Interviewer: What surface of the target does the binder cover?

Designer: A mostly helical patch on a histidine kinase from an unclassified Rhizobium, possibly a single domain of it. The binder, a nanobody, lies across two helical stretches and the loop between them, using both its CDR loops and its framework. The structures and binding outcomes here are all predictions, with no experimental measurements behind them.

Interviewer: The target sequence is: MSETNEFISEVTKAAHQLQTLGQDEAHHLILRSVTEIRTMRALVGIPANSNHDAVFDLLKIATSATRQTPGDLARALLMAADMMRTLDMVIDSRAAICLTGTCQSK

The starting nanobody is: QVQLVESGGRLVQTGGSLRLSCAASGDISSIKIMGWFRQAPGKEREFVAAIWWGGPDTYYADSVAGRFTISRDNAKNTVALQMNSLKPEDTAIYYCAAIAESPSGRYYVYWGQGTQVTVSS

Predicted starting complex, target first:
Amino acid sequence: MSETNEFISEVTKAAHQLQTLGQDEAHHLILRSVTEIRTMRALVGIPANSNHDAVFDLLKIATSATRQTPGDLARALLMAADMMRTLDMVIDSRAAICLTGTCQSK
Amino acid sequence: QVQLVESGGRLVQTGGSLRLSCAASGDISSIKIMGWFRQAPGKEREFVAAIWWGGPDTYYADSVAGRFTISRDNAKNTVALQMNSLKPEDTAIYYCAAIAESPSGRYYVYWGQGTQVTVSS
Repeated sequence: MSETNEFISEVTKAAHQLQTLGQDEAHHLILRSVTEIRTMRALVGIPANSNHDAVFDLLKIATSATRQTPGDLARALLMAADMMRTLDMVIDSRAAICLTGTCQSK
Repeated sequence: QVQLVESGGRLVQTGGSLRLSCAASGDISSIKIMGWFRQAPGKEREFVAAIWWGGPDTYYADSVAGRFTISRDNAKNTVALQMNSLKPEDTAIYYCAAIAESPSGRYYVYWGQGTQVTVSS
């Protein structure tokens, strides 16, 4: 339903189309995922990690000059989707709590 | 549609410091992330550091964490890399990169021409 859920579905679908997925398309989706993950982390209130952040692995893959295998690209896409899915669940849970009036409205 | 020009690469001694600069021009509003990569002779290009264009968030490779600092000057559309405690292993051509979203919604990486850093023992 949400634009975020639609994008997560798009990334997941791309990961399952290994033999037809172009490297340029995979890199585009990974780079967009990196920006979405940052946006979602800001909404949750999670500070950005400067070291050992999985988003760093995604950036390395999406900026590589070396041709990656379809399997490598699929794993990166699935990792990105999993990260966004986890963040989306947290965002949804916090919104539901606030709607019931149990969030710290005071 | 983004052009990047690096500067500041030179010969320095082990333990020394050096500051690289990268000036961006063209579709500046399209830029989301700026960063630095490096390539030593005979090796693959590797990530060094990145900074979000719209905020203070930074990322560093393990090999440079604690020694290198990436920073941004929005007024001049520049990104800098302060490199301290330099080692011979830091010898490489350093490339500035920009990750940008085109008007069509596609994400691309733009590269500068590179600047040579040589760390002598």

How are residues numbered and designs compared?

Designer: Numbering runs sequentially along each chain, without an antibody scheme. Every substitution is in the binder, and each round is built on and compared with the best design so far, the reference.

Interviewer: Round 1 makes T58H, G105T and Y107S. T58 grazes target S50, and G105 grazes target H28. Y107, in CDR3, lies against target H28, L31, R32 and T35, hydrogen-bonding to T35 and, through its backbone, to H28. Is this variant a stronger binder?

Designer: No, it is predicted to be far weaker, with no reliable placement on the target. Losing the tyrosine's broad ring is a plausible cause, though the substitutions aren't separated.

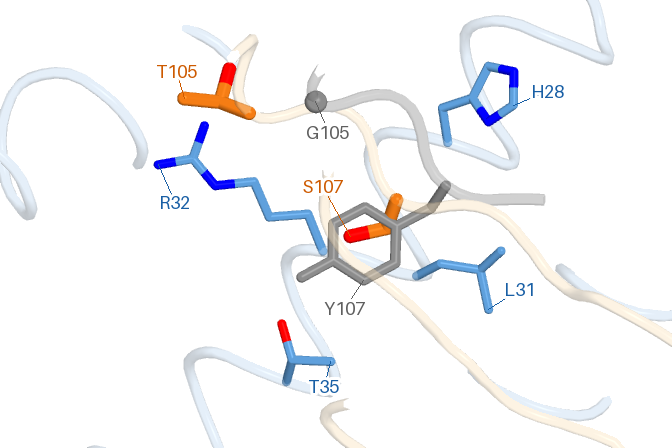
Y107S and G105T near target H28, L31, R32 and T35, with old side chains gray, new ones orange and target residues blue. Each close-up shows one of several predicted models, with close polar atoms joined by dashes; the text goes by what most predictions agree on, which may be fewer bonds.

Interviewer: Round 2 repeats T58H and G105T, now with W52M. In CDR2, W52 rests on target V34, T35 and R38. Would this likely compromise the binder's hold?

Designer: Yes, the predicted hold is much poorer, and no dependable complex emerges. Flexible methionine may be a poor replacement for a flat indole, but the repeated substitutions could also be responsible.

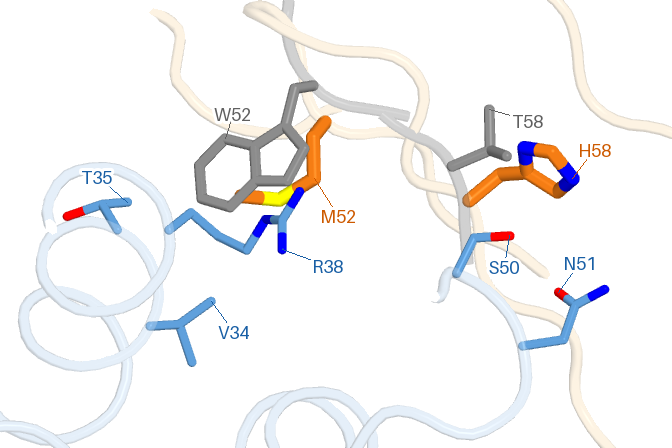
W52M and T58H with target V34, T35, R38, S50 and N51.

Interviewer: Round 3 combines S29F, I33L and Y107H. In CDR1, S29 has no steady contact and I33 brushes target V34 and L59, while Y107 spans its helical patch. I wonder how these affect recognition.

Designer: Predicted recognition suffers badly, leaving the binder's position uncertain. Y107 has the most contacts to lose, making its smaller replacement the natural suspect.

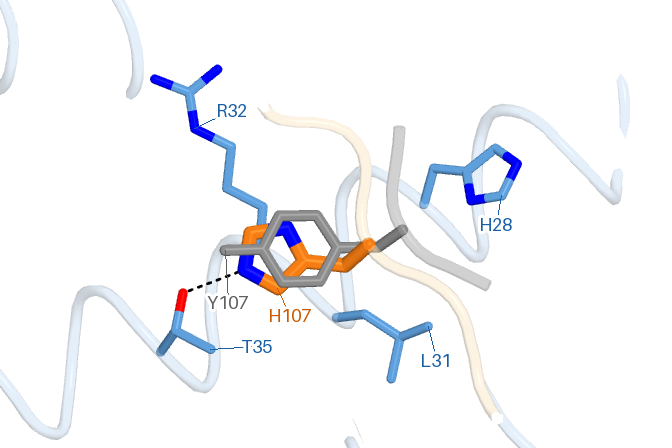
Y107H beside target H28, L31, R32 and T35.

Interviewer: Round 4 pairs W52F, at the tryptophan on target V34, T35 and R38, with R106Y. In CDR3, R106 forms a salt bridge with target E25 and leans on H28. Is binding better, or not?

Designer: Not better; it is predicted to be about the same, so the reference stays. F52 keeps target V34 and R38 but loses T35. Y106 hydrogen-bonds to target E25 and packs against E25 and H28. Both rings seem to preserve much of the old role, although opposing effects could cancel.

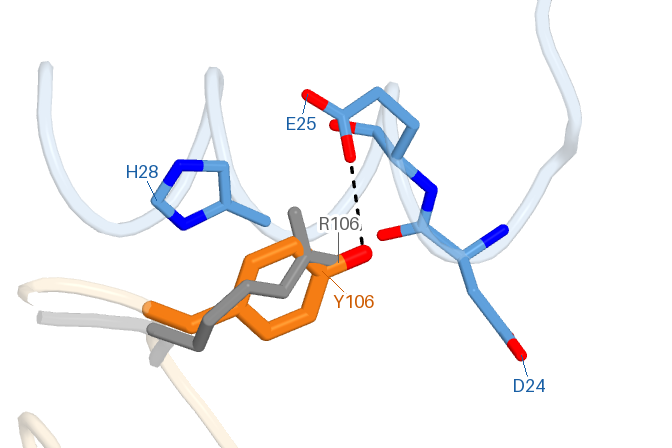
R106Y with target D24, E25 and H28.

Interviewer: Round 5 is Y108S alone, at a CDR3 residue that only skims target L31. Is this a stronger binder?

Designer: Yes, it is predicted to be stronger, and it becomes the reference. S108 still only skims L31, and binder D57 loses its contact with target A48. The contacts don't explain the gain.

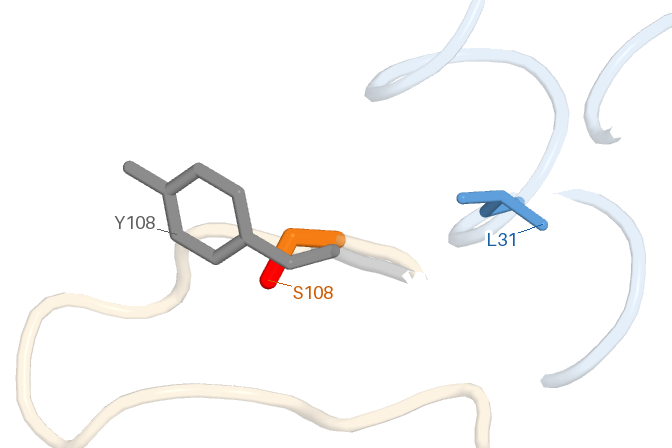
Y108S next to target L31.

Interviewer: Round 6 makes I99G in CDR3, where the isoleucine sits against target L31. Would that likely loosen the hold?

Designer: Yes, severely, in the prediction, and no convincing bound arrangement remains. Glycine removes a hydrophobic side chain and frees the backbone, so both packing and loop shape may suffer.

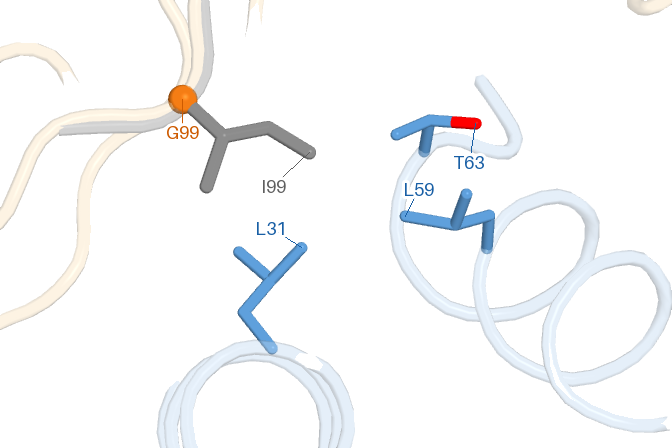
I99G, laid onto the earlier design's pose, with target L31, L59 and T63.

Interviewer: Round 7 brings Y107F and V109D. Y107 hydrogen-bonds to target T35, and V109, also in CDR3, now touches target L31 and T63. Can you help me understand the effect on recognition?

Designer: Computed recognition falls sharply, with no trustworthy placement. Phenylalanine lacks the hydroxyl, while aspartate puts a charge beside a leucine, where shedding water would be costly. Either could matter.

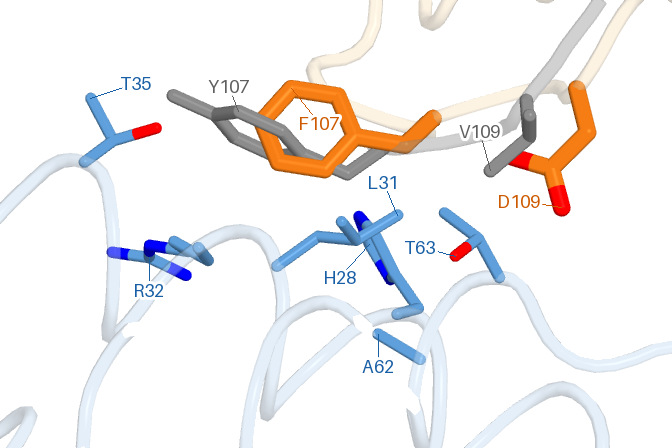
Y107F and V109D with target H28, L31, R32, T35 and T63.

Interviewer: Round 8 makes R106T, Y107Q and V109Y, replacing the salt bridge to target E25, the ring along the helix and the valine on target L31 and T63. Is binding better afterwards, or not?

Designer: It is predicted to be far worse, and the new contacts can't be read reliably. Several CDR3 contacts change together, so the loss can't be assigned to one.

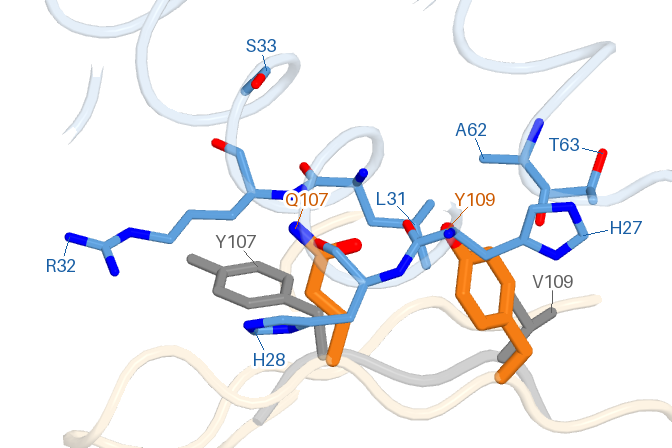
Y107Q and V109Y, overlaid on the earlier design's pose, near target H28, L31, R32 and T63.

Interviewer: Round 9 has W52H, R106Q and V109Y. The old residues meet the target around V34, E25 and L31, respectively. Does this variant bind more strongly?

Designer: No, modelled binding is far weaker, without a well-defined complex. Histidine offers less surface than tryptophan, glutamine can't form a salt bridge, and tyrosine may crowd the valine's site.

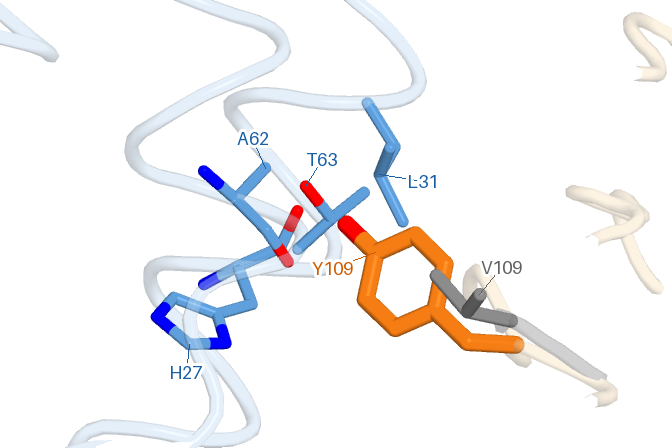
V109Y, laid onto the earlier design's pose, with target H27, L31, A62 and T63.

Interviewer: Round 10 takes Y107H by itself, at the tyrosine covering target H28, L31, R32 and T35. Is it likely to compromise the hold?

Designer: Yes, the predicted loss is large. H107 keeps both hydrogen bonds but stops packing against target H28, and binder V109 loses target T63. That suggests hydrogen bonds aren't enough here, and the larger, less polar ring matters.

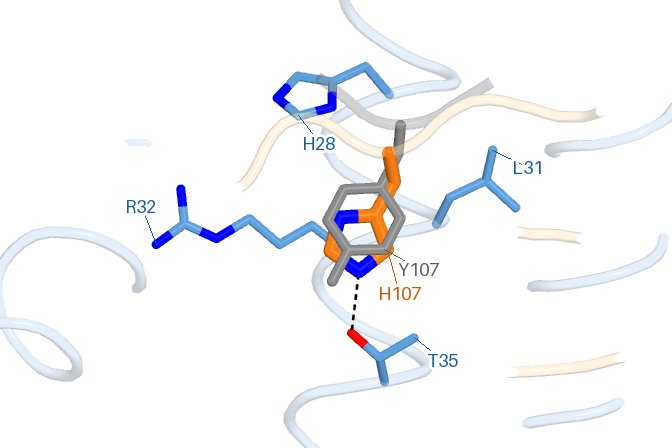
Y107H against target H28, L31, R32 and T35.

Interviewer: Round 11 pairs D57L with Y107F. In CDR2, D57 forms a salt bridge with target R38, while Y107 bonds to target T35. I wonder what happens to recognition.

Designer: It suffers greatly in the prediction. L57 touches target A48 but gives up the salt bridge, and F107 keeps its packing without the T35 bond. New hydrogen bonds from binder E44 to target T66 and binder Y59 to target D53 don't compensate. Either lost polar contact could be to blame.

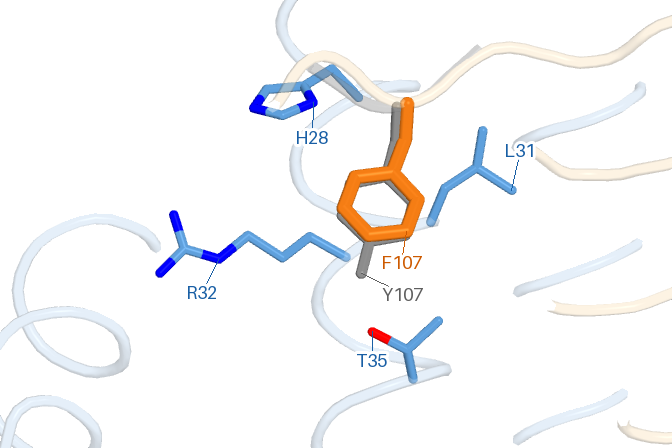
Y107F with target H28, L31, R32 and T35.

Interviewer: Round 12 makes I33L and V109A. I33 lightly touches target V34, T35 and L59, and V109 rests on target L31 and T63. Better binding, or not?

Designer: Not better. It is predicted to be worse, though less drastically. L33 has no steady contact, and A109 hardly reaches L31. Thinner hydrophobic packing is the likely cost.

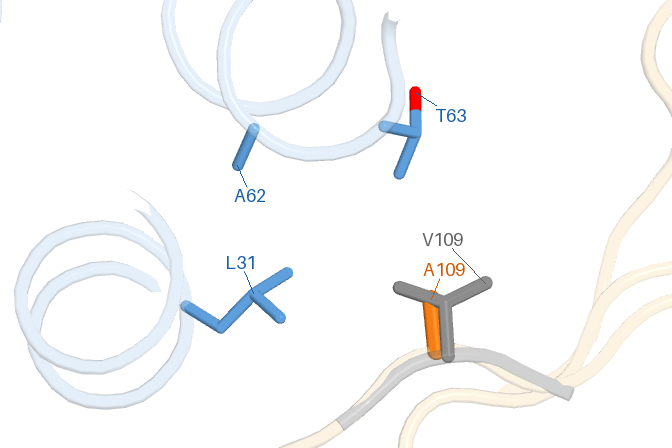
V109A beside target L31, A62 and T63.

Interviewer: Round 13 combines T58S, at a CDR2 position now without steady contact, and Y107L, at the ring between target H28 and T35. Is this a stronger binder?

Designer: No, it is expected to be much weaker, and its placement is unresolved. Leucine is hydrophobic but has no flat aromatic face, which may be what this helix needs. T58S can't be excluded.

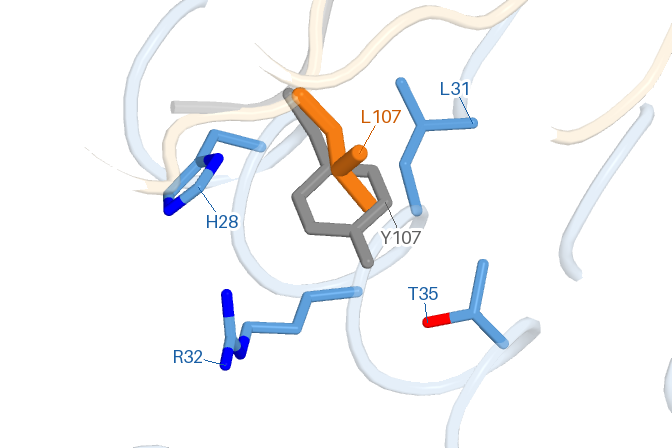
Y107L near target H28, L31, R32 and T35.

Interviewer: Round 14 makes K32L, W52L and G105H. K32, in CDR1, touches target T35, W52 covers target V34, T35 and R38, and G105 grazes target H28. Would these likely compromise the hold?

Designer: Yes, the computed hold is far poorer, with no credible bound position. Losing the indole could explain it, as could adding bulk where CDR3 has a glycine.

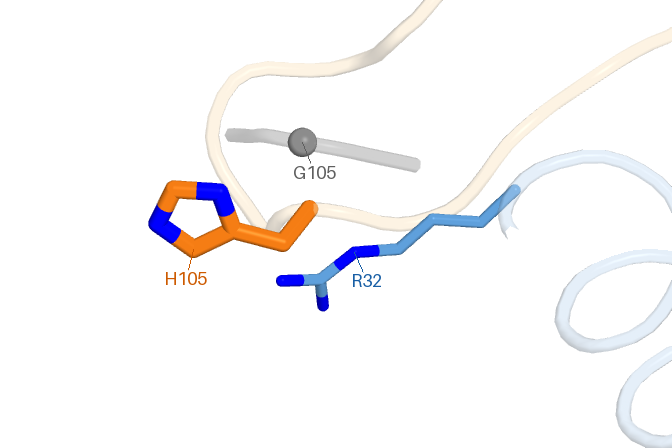
G105H next to target R32.

Interviewer: Round 15 pairs D57E and R106Y, whose original side chains form salt bridges with target R38 and E25, respectively. Could you explain the effect on recognition?

Designer: Predicted recognition improves, and both join Y108S in the reference. E57 keeps the salt bridge and also packs against R38. Y106 lies on target H28 and hydrogen-bonds to E25 and the backbone of D24, though binder V109 loses target L31. Glutamate's extra reach may help, but neither substitution is isolated.

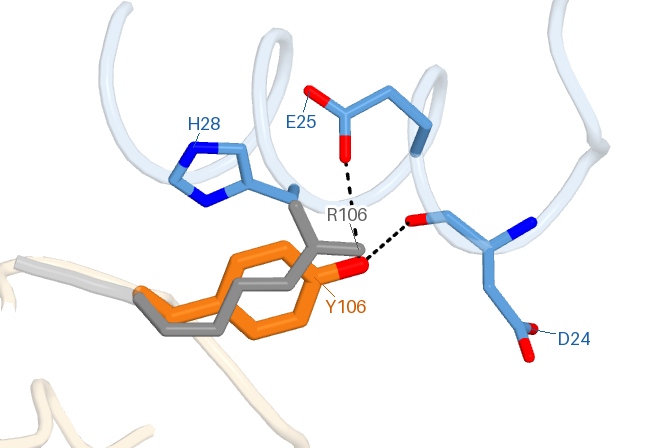
R106Y beside target D24, E25 and H28.

Interviewer: Round 16 is W52G, removing the side chain that covers target V34, T35 and R38. Is binding better after that, or not?

Designer: No, it is predicted to be far worse. G52 scarcely reaches R38. Binder W53, Y59 and V109 gain contacts with target R38, A48 and L31, respectively, but these apparently can't replace the indole's packing.

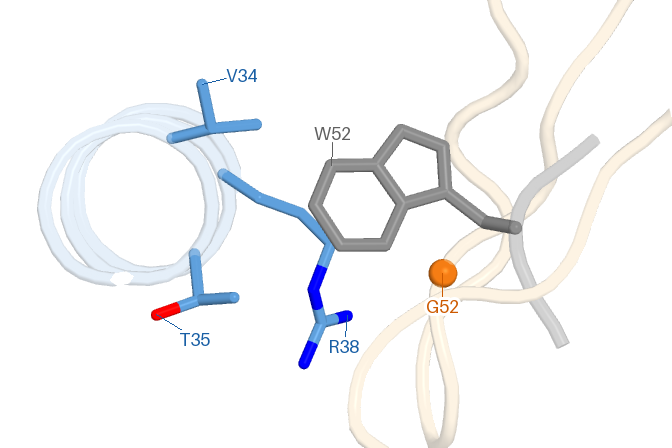
W52G with target V34, T35 and R38.

Interviewer: Round 17 makes K32H, G54T and A100V. K32 touches target T35, the backbone of G54 in CDR2 hydrogen-bonds to target R38, and A100 in CDR3 has no steady contact. Is this variant stronger?

Designer: Yes, predicted binding is stronger, and all three carry forward. H32 and T54 keep the old contacts, and V100 still has none. Binder I33 now packs against target L59, while E57 loses its packing on target R38. The loops may be better supported, but the contacts give no clear explanation.

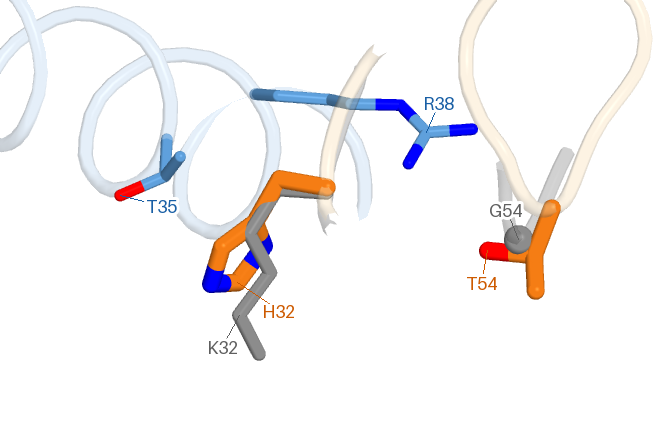
K32H and G54T with target T35 and R38.

Interviewer: Round 18 is W52L alone, again at the ring on target V34, T35 and R38. Would it likely weaken the hold?

Designer: Yes, the predicted hold is far weaker, with no reliable complex. Hydrophobicity alone seems insufficient. Since only the variant with phenylalanine holds level, this site probably prefers a large, mostly nonpolar ring.

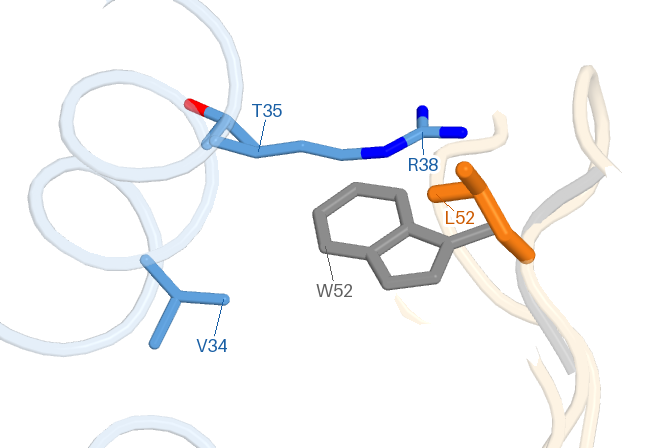
W52L, overlaid on the earlier design's pose, with target V34, T35 and R38.

Interviewer: Round 19 combines A50P, Y106W and Y107W. A50, in CDR2, has no steady contact. Y106 touches target H28 and bonds to the D24 backbone, and Y107 covers its usual patch, bonding to target T35. I wonder how recognition responds.

Designer: It improves in the prediction, giving a new reference. P50 meets target F56 and L59. W106 spreads over target D24, E25 and H28 without the D24 bond. W107 keeps the packing and the backbone bond to H28, but loses the T35 bond. Binder F47 and E57 gain packing on target L59 and R38, respectively, and binder Y59 hydrogen-bonds to target D53. Broader packing plausibly outweighs the lost bonds, though no single substitution can take the credit.

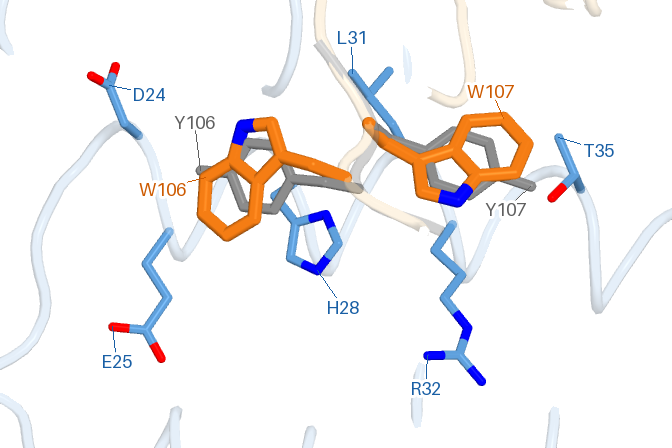
Y107W and Y106W with target D24, E25, H28, L31, R32 and T35.

Interviewer: Which design is best overall?

Designer: That one, which is predicted to bind far better than the start, with a confidently modelled interface. It carries K32H, A50P, G54T, D57E, A100V, R106W, Y107W and Y108S.

Its sequence is: QVQLVESGGRLVQTGGSLRLSCAASGDISSIHIMGWFRQAPGKEREFVAPIWWTGPETYYADSVAGRFTISRDNAKNTVALQMNSLKPEDTAIYYCAAIVESPSGWWSVYWGQGTQVTVSS

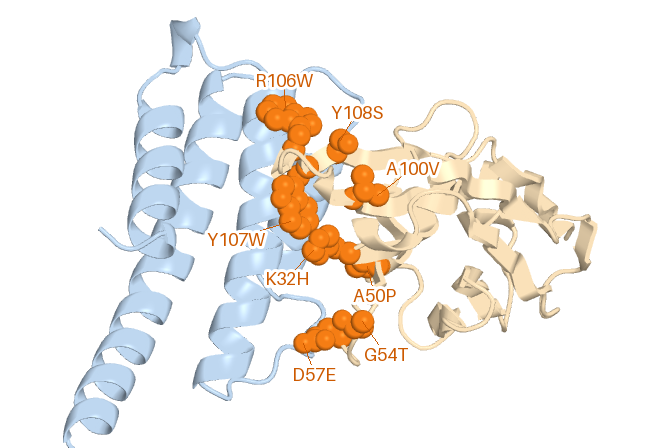
The whole final complex, with the target pale blue, the binder pale orange and side chains that differ from the start as orange spheres.

Interviewer: So what does this target want from a binder?

Designer: The predictions favor large aromatic side chains along the target helix from D24 to R38: tryptophan at binder position 52, tyrosine or tryptophan at 107, and room for either at 106. They also favor isoleucine at 99 against target L31, valine at 109, and an acidic residue at 57 facing target R38. On the other helical stretch, binder F37, F47, P50 and Y59 cover target V55, F56, L59 and T63. Serine is preferred to tyrosine at 108, for reasons the contacts leave open.

They argue most directly against glycine or leucine at 52, glycine at 99 and histidine at 107. Combined substitutions also caution against removing the charge at 57 or making 109 smaller, bulkier or charged. At 107, the predictions favor keeping a broad ring on the helix, and the hydrogen bond to target T35 appears dispensable when that ring is tryptophan.